A tyrosine on one of the target's helices was the most distinctive residue of the site, held between two helices of the starting binder. The target was a PAS domain-containing protein from Paenibacillaceae, possibly just one domain of it, and the binder was a 71-residue minibinder. All structures and binding effects here came from model predictions and should not be taken for experimental results.

Target sequence: MSKETKVTYEYLKRMNVEQSDAVIKVDLNKIIRKMLTNYADLLMADRFYNKYVLLCCLDMNGEFIYLCPNHSKVIGFAAEELIGKKGYDMIHPDDVKRVNHFIVEVLSSKQPKEITYRIKHKQGGYVTVQSVCMPYLVEDRAAAIICFSNNL

Starting binder: EETELTEEELKEFEEAFEKYLGGSGISFEEFLEEAQKRRKKSGKGKKLTKEWLIIAFNFYFAQFLQQNFAQ

Predicted starting complex, target first:
Amino acid sequence: MSKETKVTYEYLKRMNVEQSDAVIKVDLNKIIRKMLTNYADLLMADRFYNKYVLLCCLDMNGEFIYLCPNHSKVIGFAAEELIGKKGYDMIHPDDVKRVNHFIVEVLSSKQPKEITYRIKHKQGGYVTVQSVCMPYLVEDRAAAIICFSNNL
Amino acid sequence: EETELTEEELKEFEEAFEKYLGGSGISFEEFLEEAQKRRKKSGKGKKLTKEWLIIAFNFYFAQFLQQNFAQ
């Protein structure tokens, strides 16, 4: 994340607190999504990351804001099919509670943590993935969740 | 299915380690040792596979990235 991006976000966050306007809060979320999407695209342009790592980001409502293109090879869904959808709708029913507790632990600890769980494949069945998830923090508050994954 | 590392894959990980984690204060050899320890604790076997190397890499990268966000 660039220094310019951090300074811009801090300024906008200060304005949002002072104005306490729903429209300003929506605009702030849009800026965060743009910054994370840009960062994710740059990282996934690297040969190593593109070959070995699946990257996705979720907002604080648990909705996908980014999935790298390689997800289609692994789970069958194109990224645009999943953007805006709830991450927990993709999780094997037997894993949902455990994954929800894991997300709470990531957010409360504000530290990266790892988990293995099953995610839907578009053609049916499930794929086992392992993920390292971390909070994206702005002013010591989580604004998104970044997940680095690979399939087993 | 976990797979054994090839020499080419190990080279790719070493290069990525130097690029992204070279300033982290651990050597690539120490990174490999930590990934091996992580596999032993999981009870999944003793061989270091690329899947275990990927998750270890992702974990250290996330920690390093988060430290830089805090600045």

That tyrosine, Tyr52, shared the target's helical patch with Leu43, Phe48 and Tyr49, next to strands bearing Val132, Met134 and Phe148. Binder helix 1 covered the patch, while helix 3 reached across both surfaces. Each round edited the best design so far, the incumbent.

## Round 1: Ala62 and Gln63

The variant with Ala62 to Val and Gln63 to Leu was predicted to bind far more weakly than the incumbent. In helix 3, Ala62 had rested against target Pro112 and Met134, and Gln63 against Pro112. Valine met Met134 and Phe148 instead, while leucine found no lasting partner. The binder shifted, and its Glu12 lost a salt bridge to target Lys51 and a hydrogen bond to Tyr52. Crowding at 62 was plausible, but neither edit was tested alone.

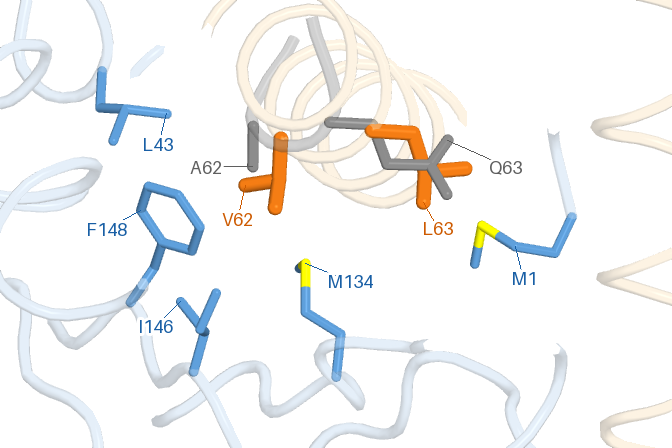
Ala62 to Val and Gln63 to Leu near target Met134 and Phe148, with the old binder overlaid on the new pose, old side chains gray, new ones orange and target residues blue. The close-ups each come from a single predicted structure, whose polar contacts are dashed; the description keeps to bonds found in a majority of the models.

## Round 2: Gln67

Gln67 to Lys came out as a major downgrade to predicted binding. Neither side chain, late in helix 3, held a steady contact with the target. Binder Glu12 and Phe13 both stopped packing against target Tyr52, but the contacts did not reveal why so distant an edit mattered.

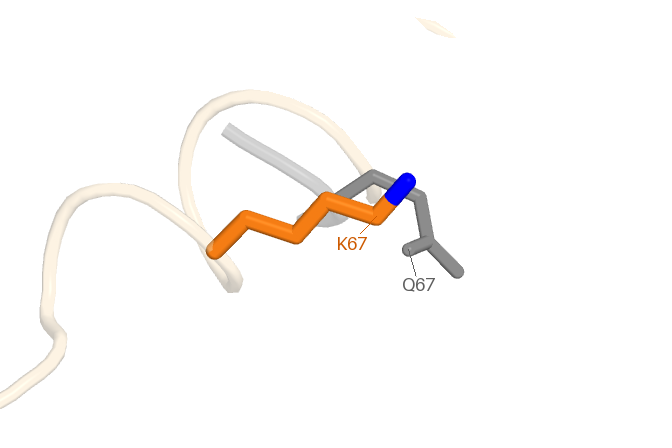
Gln67 to Lys, with no target residue near enough to draw.

## Round 3: Tyr20 and Glu51

For Tyr20 to Leu with Glu51 to Gln, computed binding was weaker than the incumbent's. Tyr20, in helix 1, had lain against target Leu43, Asp46 and Tyr49 and hydrogen-bonded to Asp46. Leucine, lacking a hydroxyl, reached only Leu42 and Leu43. In helix 3, Gln51 stayed against target Leu152 but lost the bond from its backbone to Gln130. Binder Glu12 also let go of target Lys51 and Tyr52.

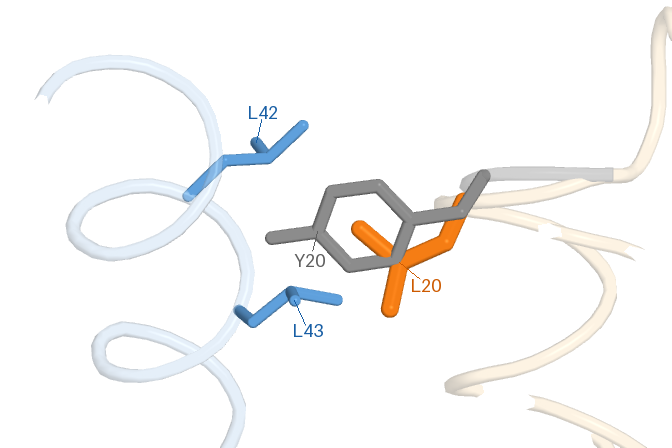
Tyr20 to Leu beside target Leu42 and Leu43, with the old binder overlaid on the new pose.

## Round 4: Ile54

With Ile54 to Val in place, the modelled binder engaged the target less well than the incumbent did. Both side chains packed from helix 3 against target Tyr52 and Asn150. Valine is one carbon smaller, so it probably filled that space less snugly.

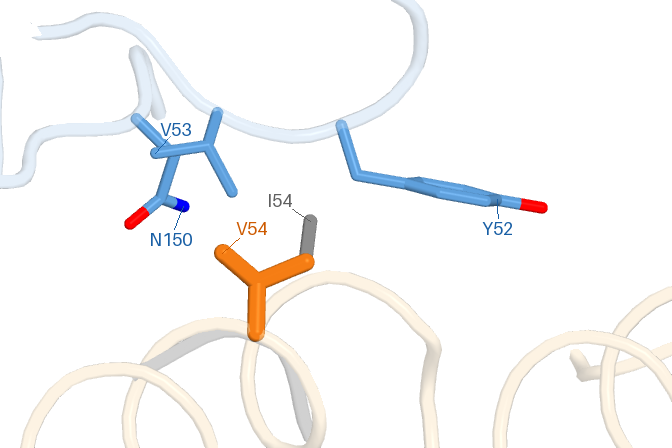
Ile54 to Val among target Tyr52, Val53 and Asn150.

## Round 5: Ile54

Ile54 to Trp was predicted to reduce affinity sharply. The variant could not be placed on the target with confidence, so no new contacts could be read. An indole was presumably too bulky for the space by target Tyr52 and Asn150. Together with the valine result, this suggested a tight size preference.

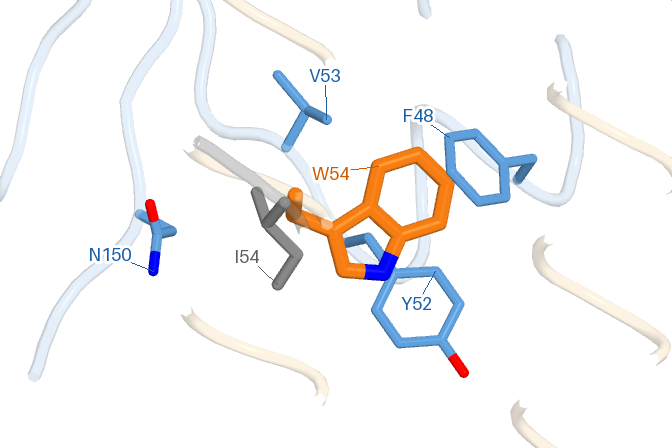
Ile54 to Trp, overlaid on the earlier pose, near target Phe48, Tyr52, Val53 and Asn150.

## Round 6: Phe13 and Gln66

The variant carrying Phe13 to Trp and Gln66 to Trp was expected to bind much more weakly. In helix 1, Trp13 kept the phenylalanine's contact with target Phe48 but not with Tyr52. In helix 3, Trp66 spread over target Lys110 through Pro112, Met134, Pro135 and Leu137, giving up glutamine's hydrogen bond to the Lys110 backbone. The pose moved and binder Glu12 lost its partners, which the broader packing apparently could not offset.

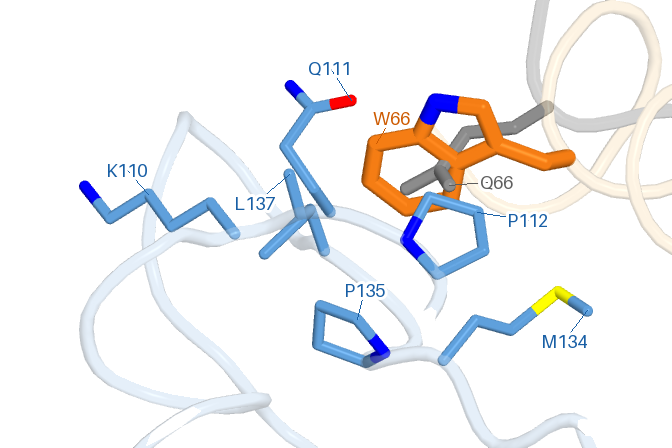
Gln66 to Trp against target Lys110, Gln111, Pro112, Met134, Pro135 and Leu137.

## Round 7: Ala16

Ala16 to Val amounted to a severe downgrade in modelled binding. The alanine's methyl had sat against target Phe48, and the variant gave no reliable pose. A branched side chain likely left too little room for helix 1 to settle on that ring.

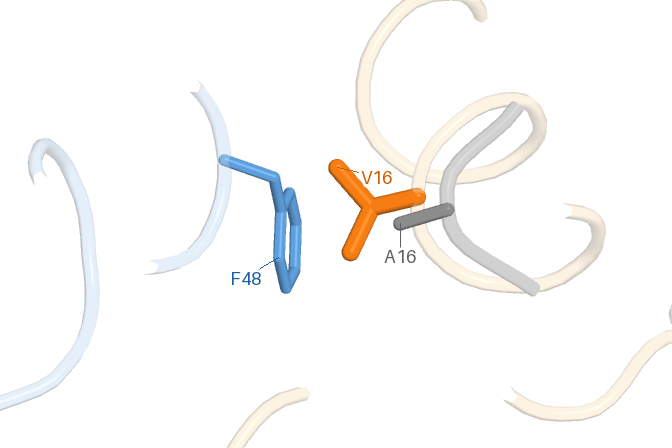
Ala16 to Val, overlaid on the earlier pose, beside target Phe48.

## Round 8: Tyr20 and Phe69

Tyr20 to Ile with Phe69 to Ile gave weaker predicted binding than the incumbent. Ile20 kept target Leu43 and Tyr49 but, like leucine, could not bond to Asp46. Near the end of helix 3, Ile69 retained target Tyr136 and traded Met1 and Met134 for Met35. Binder Glu12 again detached. Either lost ring could have been responsible.

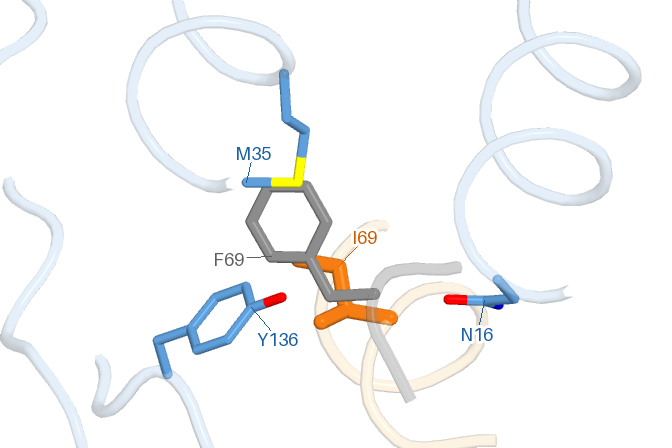
Phe69 to Ile near target Asn16, Met35 and Tyr136, with the old binder overlaid on the new pose.

## Round 9: Ile55 and Asn58

Once Ile55 to Val and Asn58 to Glu were in, the target was engaged far worse in the prediction. No dependable pose emerged. In helix 3, Ile55 had leaned on target Glu114 and Gln130, and Asn58 on Val53, Val132 and Phe148. Burying a charge among those nonpolar groups seemed the likelier problem, though the pairing left that unproven.

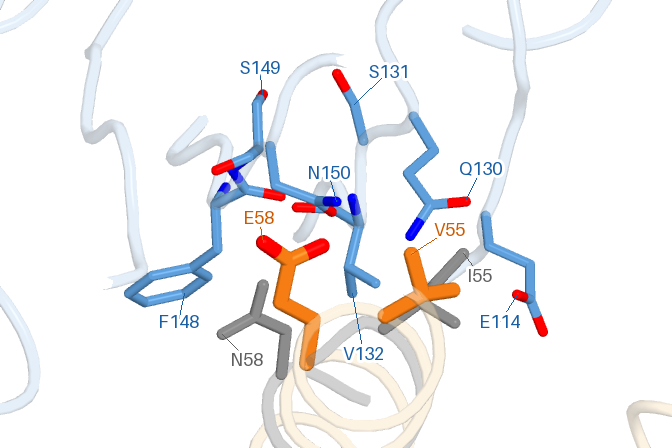
Ile55 to Val and Asn58 to Glu, overlaid on the earlier pose, near target Glu114, Gln130, Val132 and Phe148.

## Round 10: Phe59

Phe59 to Met was predicted to enhance affinity over the incumbent. The ring, midway along helix 3, had touched target Pro112 and Val132. Methionine kept both and added Lys113 and Glu114, probably because a flexible chain could follow the strand more closely. Binder Phe69 also picked up target Tyr39. Met59 was carried forward.

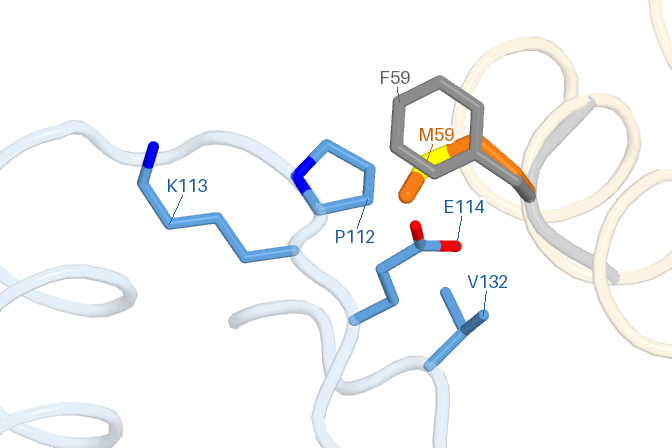
Phe59 to Met alongside target Pro112, Lys113, Glu114 and Val132.

## Round 11: Glu1

The Glu1 to Arg variant was expected to bind more weakly than the new incumbent. The glutamate, in the binder's opening loop, had only grazed target Leu152, and arginine made no lasting contact. The charge reversal may have mattered, but the contacts offered little explanation.

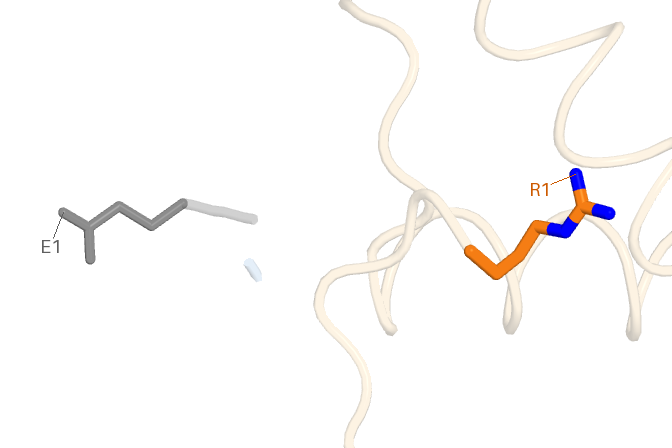
Glu1 to Arg, with the old binder overlaid on the new pose and no target residue in drawing range.

## Round 12: Glu51

Glu51 to Pro was roughly neutral for predicted binding. Proline kept the contact with target Leu152, while the backbone bond to Gln130 disappeared, as did binder Phe69's contact with Tyr39. Its position near the start of helix 3, where helices tolerate proline best, may have spared it. The incumbent stayed.

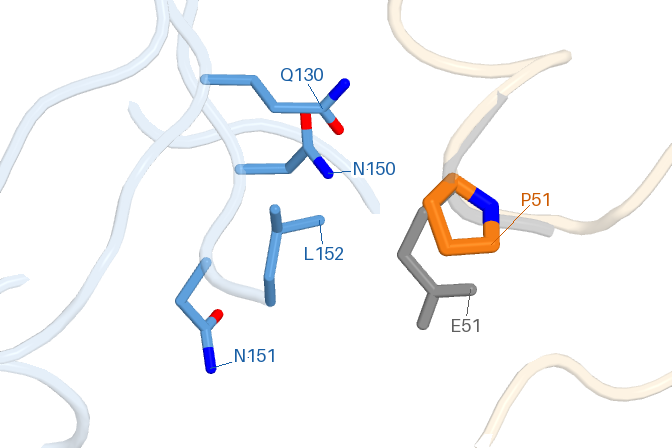
Glu51 to Pro near target Gln130, Asn150, Asn151 and Leu152.

## Round 13: Glu1

For Glu1 to Leu, modelled binding fell far below the incumbent's. Leucine found no steady partner, binder Met59 lost target Glu114, and Phe69 lost Tyr39. Both replacements here removed an acid, hinting that the charge helped, though no contact showed how.

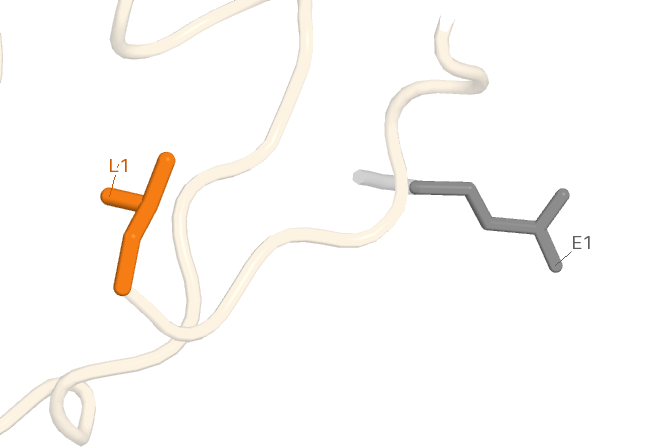
Glu1 to Leu, with the old binder overlaid on the new pose and no target residue close enough to show.

## Round 14: Ala62

With Ala62 to His, predicted engagement of the target was much poorer. The incumbent's alanine nestled among target Pro112, Met134 and Phe148, whereas the variant could not be confidently positioned. As with valine earlier, the simplest reading was that there was room for little more than a methyl.

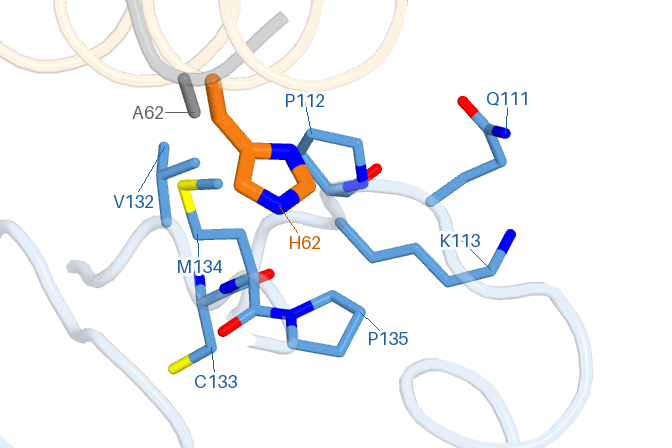
Ala62 to His, overlaid on the earlier pose, near target Pro112, Val132 and Met134.

## Round 15: Glu51 and Met59

Glu51 to Thr with Met59 to Ile was predicted to cut affinity heavily. Thr51 lost the backbone bond to target Gln130 and merely brushed Asn150 and Leu152. Ile59 gave up Pro112 and Lys113 and scarcely reached Glu114 and Val132. Both new side chains were shorter and branched close to the backbone, so lost reach at either position could have contributed.

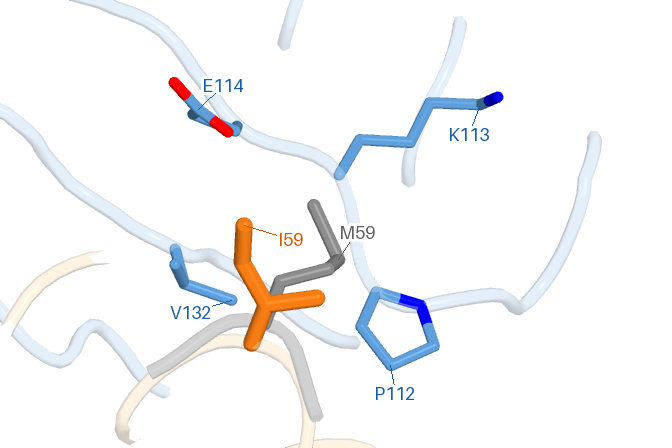
Met59 to Ile near target Pro112, Lys113, Glu114 and Val132.

## Round 16: Glu51

The variant with Glu51 to Gln alone was expected to bind more strongly than the incumbent. Glutamine kept target Leu152 and lost the backbone bond to Gln130, just as proline had, so contacts did not explain the gain. A long, uncharged polar chain may have suited this edge. In hindsight, Leu20 was the likelier liability in round 3, although the background differed. Gln51 was kept.

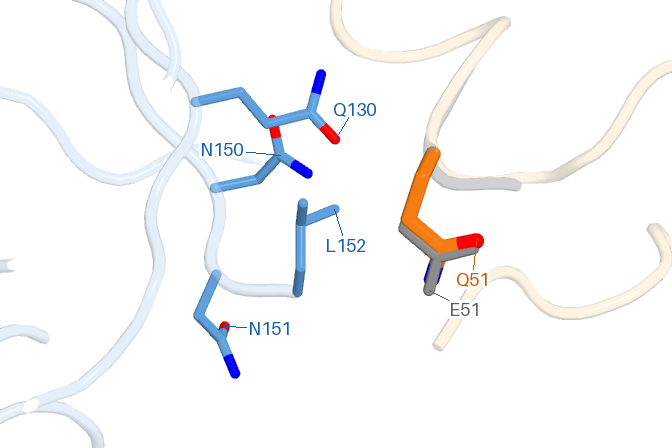
Glu51 to Gln beside target Gln130, Asn150, Asn151 and Leu152.

## Round 17: Ile55 and Gln63

Ile55 to Thr with Gln63 to Lys was an upgrade to computed binding. Isoleucine had packed on target Glu114, Gln130 and Val132. Threonine kept Glu114 and hydrogen-bonded to Gln130 and Asn150, a sensible match for those amides. Lys63 rested on target Pro112 as glutamine had. The new bonds were an appealing explanation, but the credit could not be split. Both edits entered the incumbent.

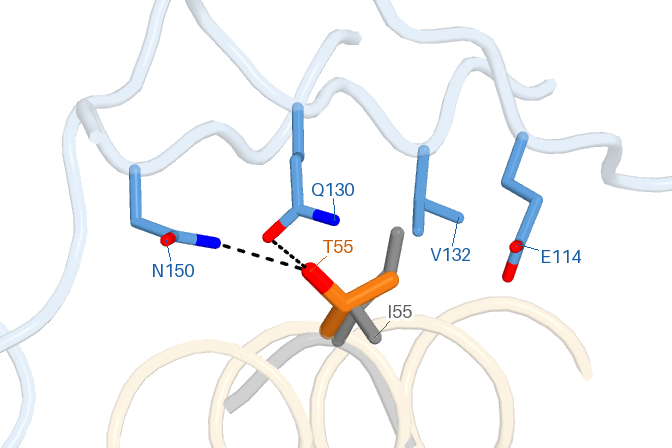
Ile55 to Thr among target Glu114, Gln130, Val132 and Asn150.

## Round 18: Glu9 and Phe61

Binding of the variant with Glu9 to Tyr and Phe61 to Leu was predicted to be far weaker. In helix 1, Glu9 had just skimmed target Tyr52, while tyrosine packed on it and Phe48, perhaps displacing binder Glu12, which lost its bonds. In helix 3, Phe61 had spanned target Leu43, Tyr49 and Phe148, but leucine reached only Phe148. Either change could have been costly.

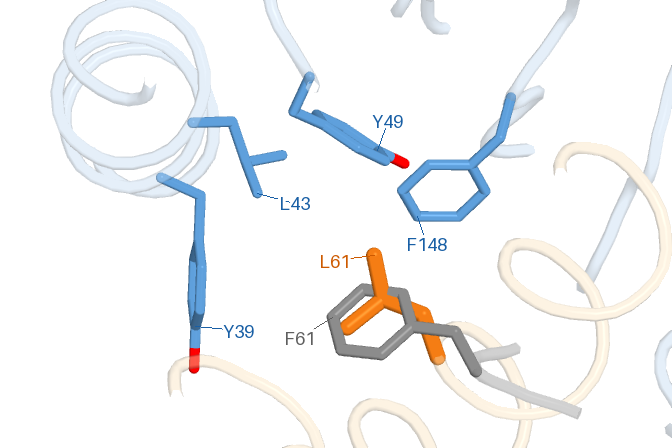
Phe61 to Leu near target Tyr39, Leu43, Tyr49 and Phe148.

## Round 19: Ala16 and Gln66

With Ala16 to Arg and Gln66 to Arg, the modelled binder engaged the target far worse than the incumbent did. Arg16 left target Phe48 for Tyr49 and a salt bridge with Asp46. Arg66 preserved the bond to the target's Lys110 backbone but lost Met134. The binder moved, and its Glu12 came away from Lys51 and Tyr52. That fitted crowding at 16, though Arg66 may have shared the blame.

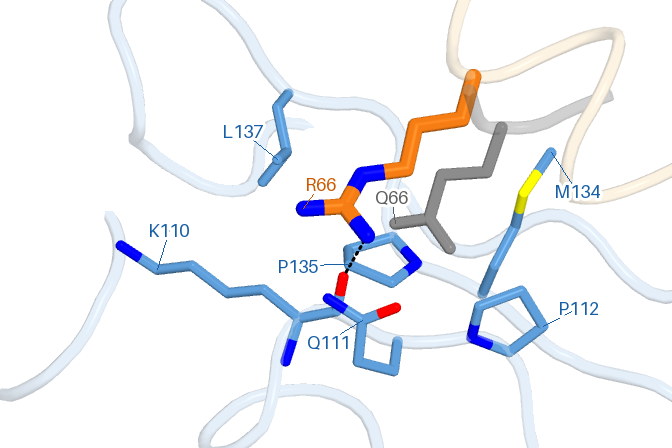
Gln66 to Arg near target Lys110, Pro112, Met134 and Leu137.

## What this target wanted

The best design came from round 17 and carried Glu51 to Gln, Ile55 to Thr, Phe59 to Met and Gln63 to Lys. Its interface was modelled confidently, and its predicted binding was far better than the starting binder's.

Final binder: EETELTEEELKEFEEAFEKYLGGSGISFEEFLEEAQKRRKKSGKGKKLTKQWLITAFNMYFAKFLQQNFAQ

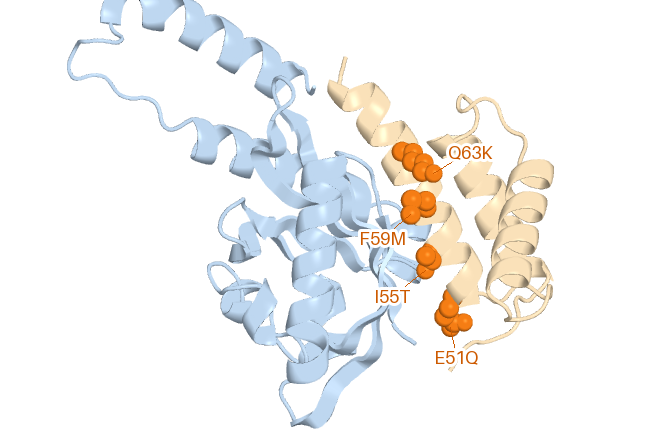
The final complex, with the target pale blue, the binder pale orange and side chains that differ from the start as orange spheres.

On the target's helical patch, the predictions favored aromatic binder residues at 13, 20 and 61, although these were only changed in paired edits, and a medium-sized isoleucine at 54. Binder Glu12's bonds to target Lys51 and Tyr52 vanished in many poorer variants, making them worth watching.

Along the strands, they favored flexible methionine at binder position 59, glutamine at 51, and threonine at 55 together with lysine at 63. The best design also retained uncharged Asn58, Gln66 for its bond to the target backbone, and Phe69 against target Met134 and Tyr136.

The predictions argued against enlarging binder Ala16 or Ala62, resizing Ile54 and, less certainly, putting a charge at 58. Replacing Glu1 or Gln67 also lowered predicted binding despite little or no target contact. Overall, they favored side chains that fitted the existing pose over bulky ones that gained contacts while displacing the binder.